The target is a YbaB/EbfC family nucleoid-associated protein from Actinomadura, or possibly one domain of it. The binding site combines strand residues (Ile25 through Lys30, Thr37 and Glu39) with helix residues (Glu21, Leu24, Glu78 and His82). The binder is a nanobody, numbered sequentially along its chain rather than by an antibody scheme. All structures and binding outcomes here are computed predictions, not laboratory measurements.

Target sequence: MLETERAVTDYVNQLSNLGNEQRLIRITQKIRPGLGTIEVDGDGRLLHVSLDRDALMTSDRKALGRRILEALAAARTEASAHYKQEAARITRRNRV

Starting binder: QVQLQESGGGLVQAGGSLRLSCAASEHTYGIRNTGWFRQAPGKEREFVAAINLSSDTTYYADSVKGRFTISRDNAKRTQYLQMSSLKPEDTAVYYCAASPRGFVSLSSSGYDYWGQGTQVTVSS

Modelled complex:
């Protein structure tokens, strides 16, 4: 009984720690074509957008919003995949 | 497998500069991020700087922004930390770290390979 309760507590603590570590991940994706970069954390929260001024002045600016959303979606997919992979490892390590 | 070796530490006066190097022994294929951490006596290891090797995007702790620069020389499999305007509070053991993951972490737990550390001491 006490060993099972300790094992459950350790599992929950590992998942909580994964959540904390995920927030410290930084993922950068390019805004195509060469318009800049976006940065998210491991929770997919947008932290920064950097735009290349020269590229913007010679590009089709009405597509810019769509290009940013495409970069953001790619970054969020990468963040989610990392979380799922690490959560699965923790679950396998703790099977009872 | 991947072995990291720091060099370039030493004693320097406040306001001075120092360049740390981190050489990989071999088999750096698959390393996607490198970083620097430091640990002062009685304190936890803290993030200093990192670079994503695919995008060349750099990240710095607020305490070192504008004073430290991380860089790399892929031909020599070597990373550098150029430290300028050094302060006594920069005194610590500096560790290089590396990760095969596709993204940088500000946490030491995000890195799989570590050097043994090099001492930097900044006198006032």

Initially, the binder's CDR3 makes most of the contacts. Phe103 rests against the target's Ile25, Ile27, Glu78 and His82. Val104 and Leu106 form backbone hydrogen bonds with target Arg26 and Leu24, while Ser107 and Ser109 hydrogen-bond to target Glu21. From CDR2, Tyr59 reaches target Arg26 and Thr28.

Each design modifies the reference, meaning the best binder so far. Changes always name binder residues.

## Design 1: T57I+G110S

Put simply, T57I+G110S is predicted to leave the binder sticking about as tightly as before. In CDR2, Thr57 only grazes the target's Thr28, whereas the larger isoleucine lies against it. Position 110 in CDR3 has no lasting contact as either glycine or serine. The extra packing brings no net benefit, and the starting binder remains the reference.

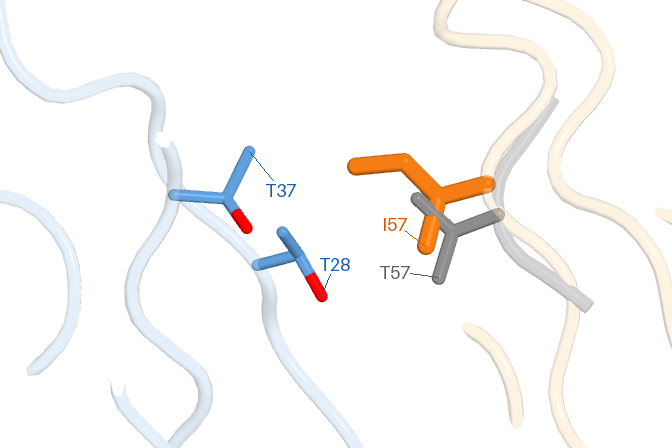
T57I beside target Thr28 and Thr37, with the old side chain in gray, the new one in orange and target residues in blue. Here and below, any dashes link polar atoms that lie close in one sampled model; the text follows the consensus of the predictions, so the two can differ.

## Design 2: V104I+L106A

Predicted affinity following V104I+L106A decreases sharply, and the binder can no longer be placed reliably. Both positions supply backbone hydrogen bonds in the reference. Alanine keeps those backbone atoms but lacks the side chain that Leu106 lays against target Arg26. That could matter, although this pair cannot separate the two changes.

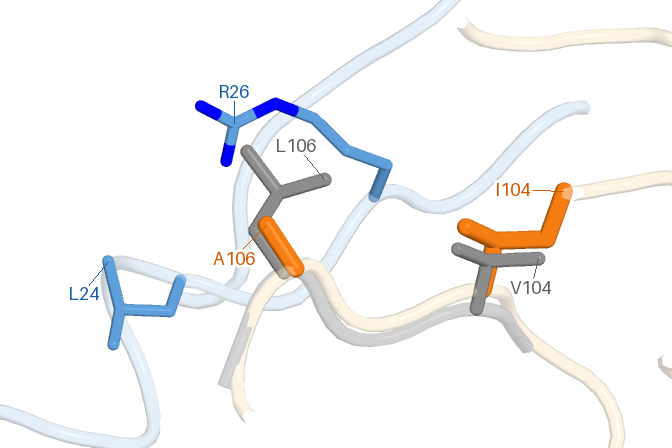
V104I+L106A near target Leu24 and Arg26.

## Design 3: L106K+S107K

L106K+S107K probably impairs binding severely, and no dependable complex emerges. One lysine replaces the leucine beside the target's positive Arg26, where repulsion is plausible. The other replaces a small serine that bonds to target Glu21 and fits against Leu24.

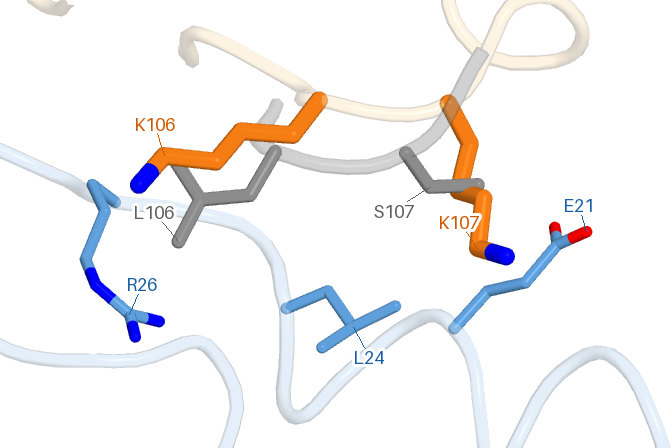
L106K+S107K near target Glu21, Leu24 and Arg26.

## Design 4: S54R+S55T

Relative to the reference, S54R+S55T makes the predicted interaction stronger. Neither CDR2 serine has a persistent contact, while the larger Arg54 and Thr55 both brush target Thr28. The binder's Leu106 also settles against target Leu24. These modest contacts only partly explain the gain, which belongs to the pair. This design becomes the reference.

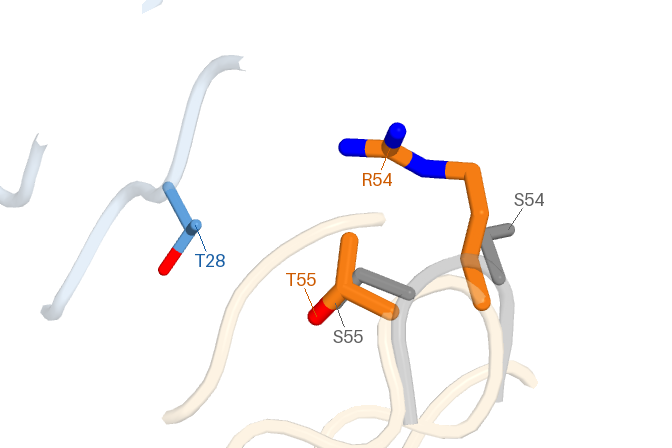
S54R+S55T beside target Thr28.

## Design 5: T55G+T57I

T55G+T57I is a large predicted loss for binding. Glycine gives up the light touch of Thr55 on target Thr28, although Ile57 gains contact with that residue. Since T57I was tolerated in design 1, suspicion falls on the glycine, which may make CDR2 too flexible.

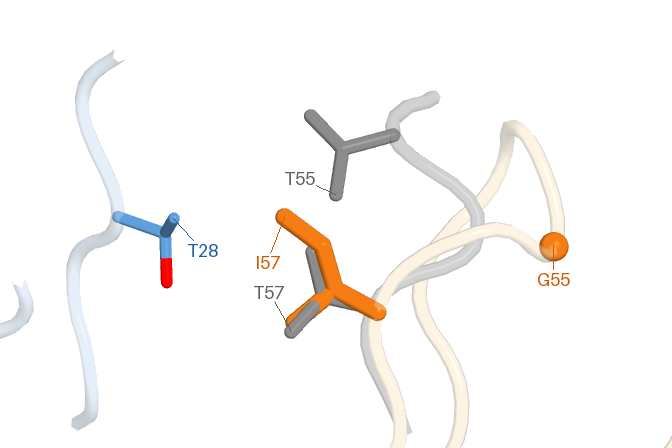
T55G+T57I near target Thr28, with the old binder laid onto the new pose.

## Design 6: S105G+S109Y

If we introduce S105G+S109Y, we expect looser binding. Gly105 loses a faint contact with target Ile25. Tyr109 trades the serine's hydrogen bond to target Glu21 for packing against Leu18 and Glu21 and a bond to Glu86. The binder's Arg101 gains a salt bridge to Glu86 but also nears the target's like-charged Arg89. The new contacts apparently do not repay what is lost.

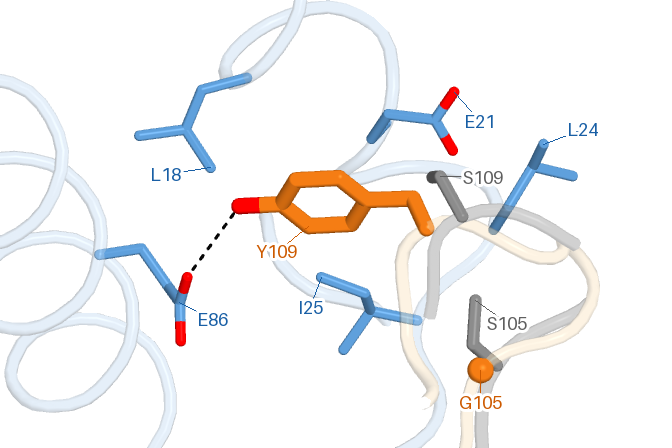
S105G+S109Y among target Leu18, Glu21, Leu24, Ile25 and Glu86.

## Design 7: L106N+S109Y

Put simply, L106N+S109Y is predicted to make the binder stick far less tightly, with no trustworthy placement on the target. Polar asparagine is presumably a poor substitute for leucine against target Leu24 and the hydrocarbon stem of Arg26. The serine that bonds to target Glu21 is removed as well.

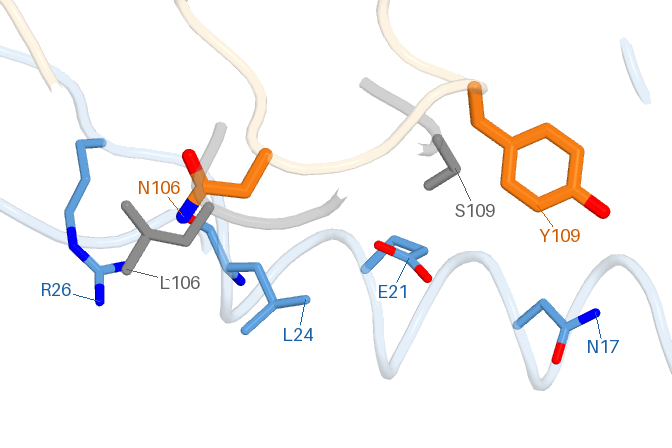
L106N+S109Y near target Asn17, Glu21, Leu24 and Arg26.

## Design 8: Y59K+G102K

Predicted affinity following Y59K+G102K is roughly maintained. Lys59 forms a salt bridge with target Glu39, but sits near the positive Arg26 and loses the tyrosine's packing and its hydrogen bond to Thr28. In CDR3, Lys102 turns a glancing contact with target Glu78 into a salt bridge. Gains and costs may cancel, and the reference stays.

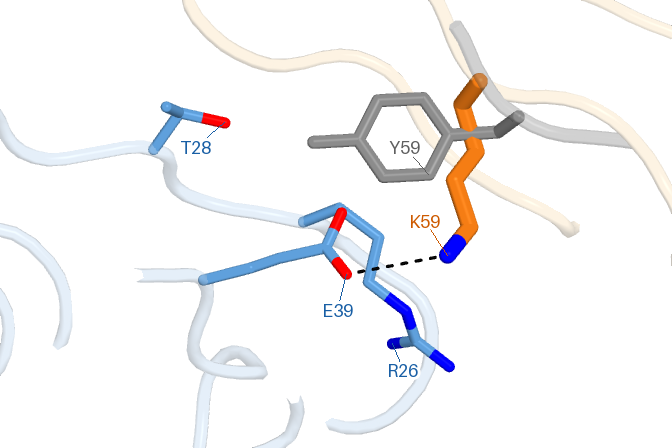
Y59K beside target Arg26, Thr28 and Glu39.

## Design 9: T57H+S109I

T57H+S109I probably impairs binding. His57 makes fuller contact with target Thr28, while the binder's Tyr59 loses touch with target Glu39. Ile109 lies against target Glu21 but has no hydroxyl to donate a hydrogen bond. As in design 6, losing that bond accompanies a poorer prediction, though neither design isolates it.

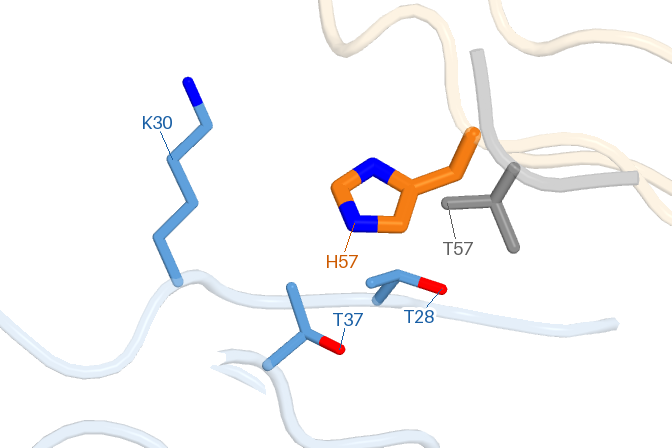
T57H beside target Thr28, Lys30 and Thr37.

## Design 10: Y59I+V104I

Relative to the reference, Y59I+V104I makes the modelled interaction stronger. Ile59 stays against target Arg26 but gives up the tyrosine's contacts with Thr28 and Glu39. Ile104 keeps the backbone bond to Arg26. The contacts do not explain the gain, though aliphatic side chains may suit the arginine's stem. Both changes enter the reference, and the tolerance of Ile104 points to L106A as the likelier problem in design 2.

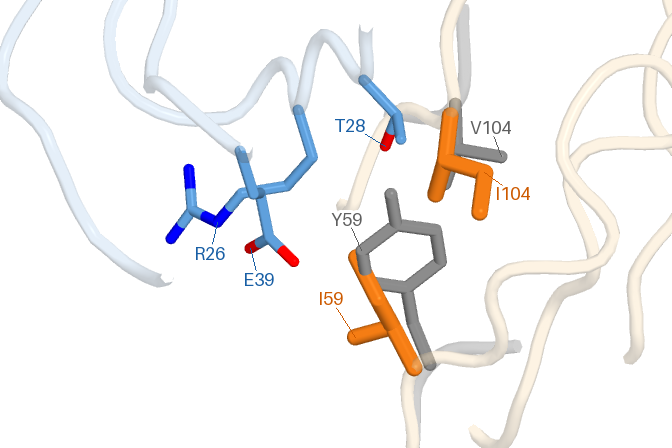
Y59I+V104I near target Arg26, Thr28 and Glu39.

## Design 11: T55G+F103Y

T55G+F103Y is a large predicted loss for binding, leaving the binder's position uncertain. In the current reference, Thr55 leans on target Lys30, and Phe103 nestles against target Ile25, Ile27 and His82. Glycine removes the first side chain, while tyrosine brings a hydroxyl to a largely nonpolar patch. Either could be responsible.

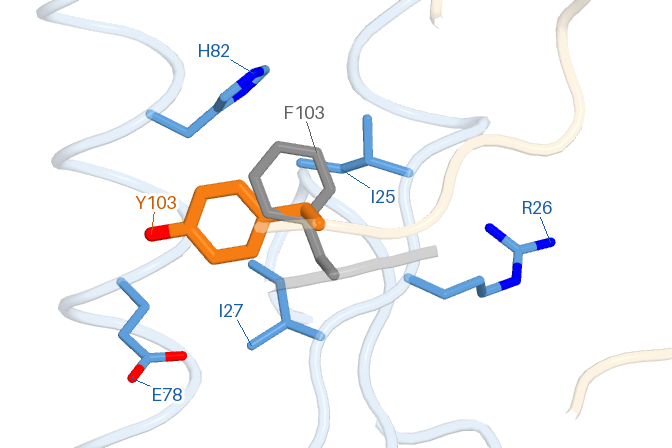
F103Y near target Ile25, Arg26, Ile27, Glu78 and His82.

## Design 12: F103V+S105E

If we introduce F103V+S105E, we expect much looser binding. Val103 touches the same target residues as phenylalanine, and Glu105 meets target Ile25. However, the binder shifts, and its Ser107 loses the hydrogen bond to target Glu21. Valine may be too small to fill the space, so an unchanged set of neighbors need not mean an equally good fit.

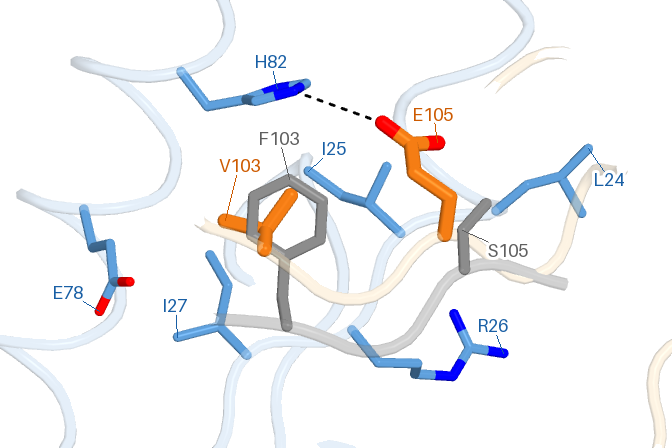
F103V+S105E near target Leu24, Ile25, Ile27 and His82.

## Design 13: F103Y

Put simply, F103Y is predicted to make the binder stick far less tightly. Tyrosine gains a hydrogen bond to target His82 and still touches Ile25, but loses Ile27. Accommodating the hydroxyl seems to draw the ring away from its nonpolar partner. This single change could suffice to explain design 11.

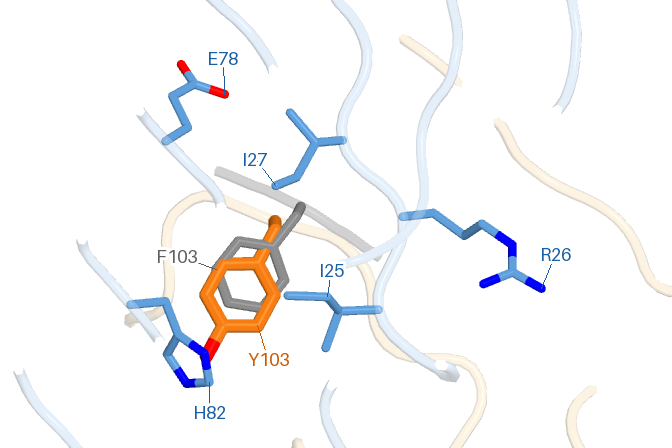
F103Y beside target Ile25, Ile27, Glu78 and His82.

## Design 14: L53F

Predicted affinity following L53F increases. Neither leucine nor phenylalanine at this CDR2 position holds a contact with the target, but the nearby Thr55 now reaches target Gln29. The effect is probably indirect, perhaps through the shape of the loop. Phe53 joins the reference.

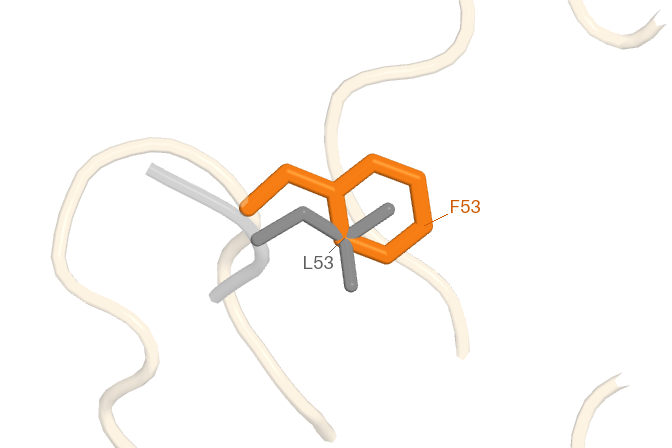
L53F, with no target residue close enough to be drawn.

## Design 15: L106D+S109K

L106D+S109K probably impairs binding severely, and no credible binding arrangement is found. Aspartate might seem a match for target Arg26, and lysine for target Glu21. Yet they replace a hydrophobic contact and a short hydrogen-bond donor, and opposite charges alone apparently cannot stand in for that fit.

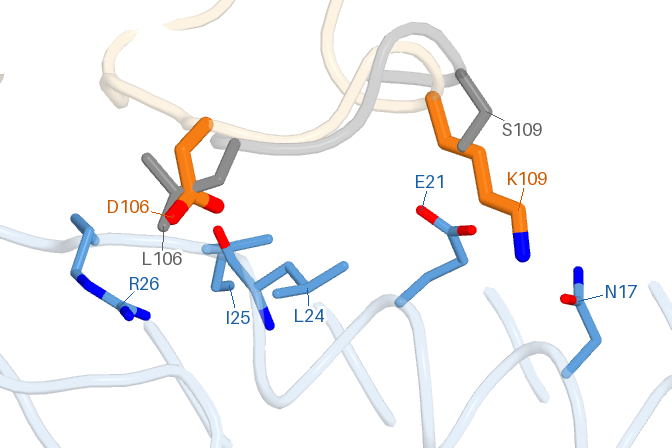
L106D+S109K near target Glu21, Leu24 and Arg26, with the variant laid onto the earlier design's pose.

## Design 16: S105D

Relative to the reference, S105D makes the predicted interaction neither clearly stronger nor weaker. Aspartate contacts target Ile25 more fully than serine does, but approaches the negative Glu21, and the binder's Ser107 loses contact with target Leu24. The change is not kept. Its tolerance of an acid here hints that F103V was the larger problem in design 12.

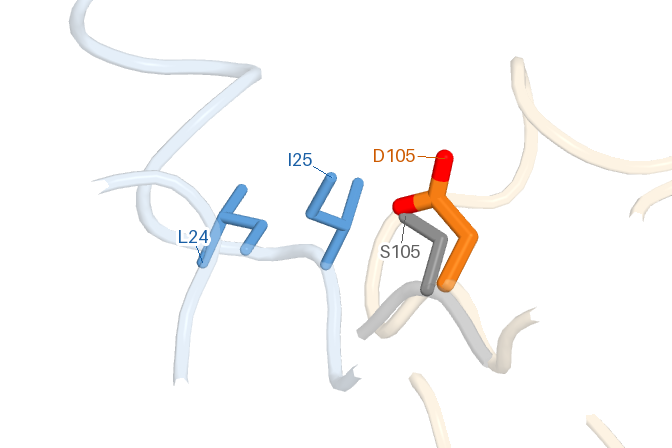
S105D beside target Leu24 and Ile25.

## Design 17: N52W+L106I

N52W+L106I is a large predicted loss for binding. Ile106 preserves the leucine's contacts, but Trp52 skims target Glu78 where asparagine skimmed Thr28. The binder's Arg54 and Thr55 both lose the hydrogen bonds they make to target Thr28 in the reference. The bulky tryptophan plausibly disturbs CDR2, although a cost from isoleucine cannot be excluded.

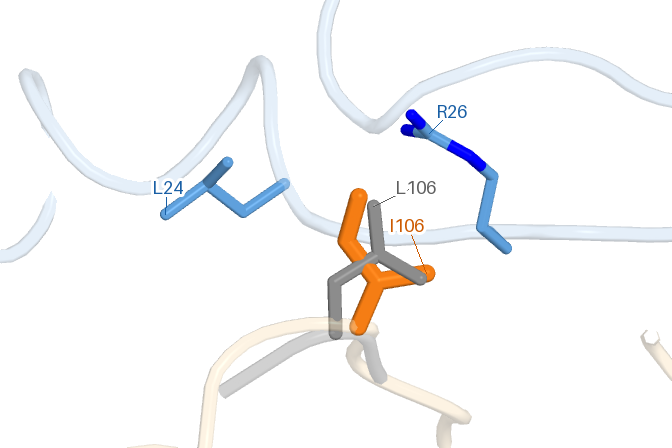
L106I beside target Leu24 and Arg26.

## What this target favors

The best binder is design 14, which carries L53F+S54R+S55T+Y59I+V104I. It is predicted to bind far better than the start, with a confidently modelled interface.

Final binder: QVQLQESGGGLVQAGGSLRLSCAASEHTYGIRNTGWFRQAPGKEREFVAAINFRTDTTIYADSVKGRFTISRDNAKRTQYLQMSSLKPEDTAVYYCAASPRGFISLSSSGYDYWGQGTQVTVSS

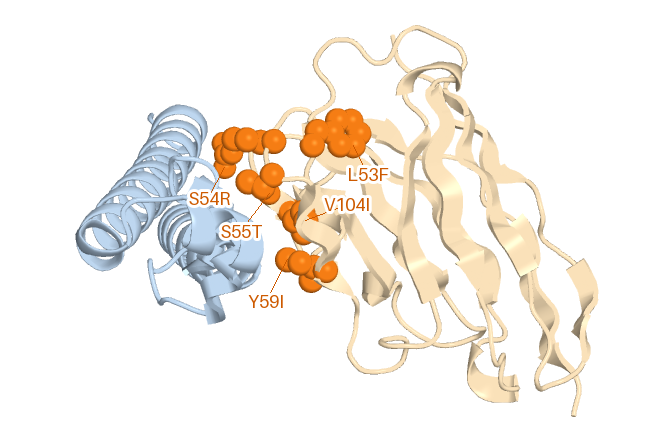
The final complex, with the target in pale blue, the binder in pale orange and side chains that differ from the start as orange spheres.

In CDR3, the predictions favor phenylalanine at 103, a plain aromatic ring against target Ile25, Ile27 and His82. Ile104 and Leu106 make backbone bonds to target Arg26 and Leu24, with the leucine side chain resting against both. Small hydroxyl side chains at 107 and 109 serve target Glu21. Every replacement at 106, 107 or 109 accompanies weaker predicted binding, though always alongside another change.

In CDR2, the predictions favor Arg54, which in the final model bonds to the backbone of target Thr28 and forms a salt bridge with Glu78. Thr55 bonds to Thr28 and touches Gln29, Ile59 offers a nonpolar surface to Arg26, and Phe53 seems to help indirectly.

The predictions argue most directly against tyrosine at 103. With less certainty, they disfavor valine there, glycine at 55, tryptophan at 52, and small, polar or charged residues at 106. Extra bulk at 57 and added charges in CDR3 bring no predicted gain in the combinations tried.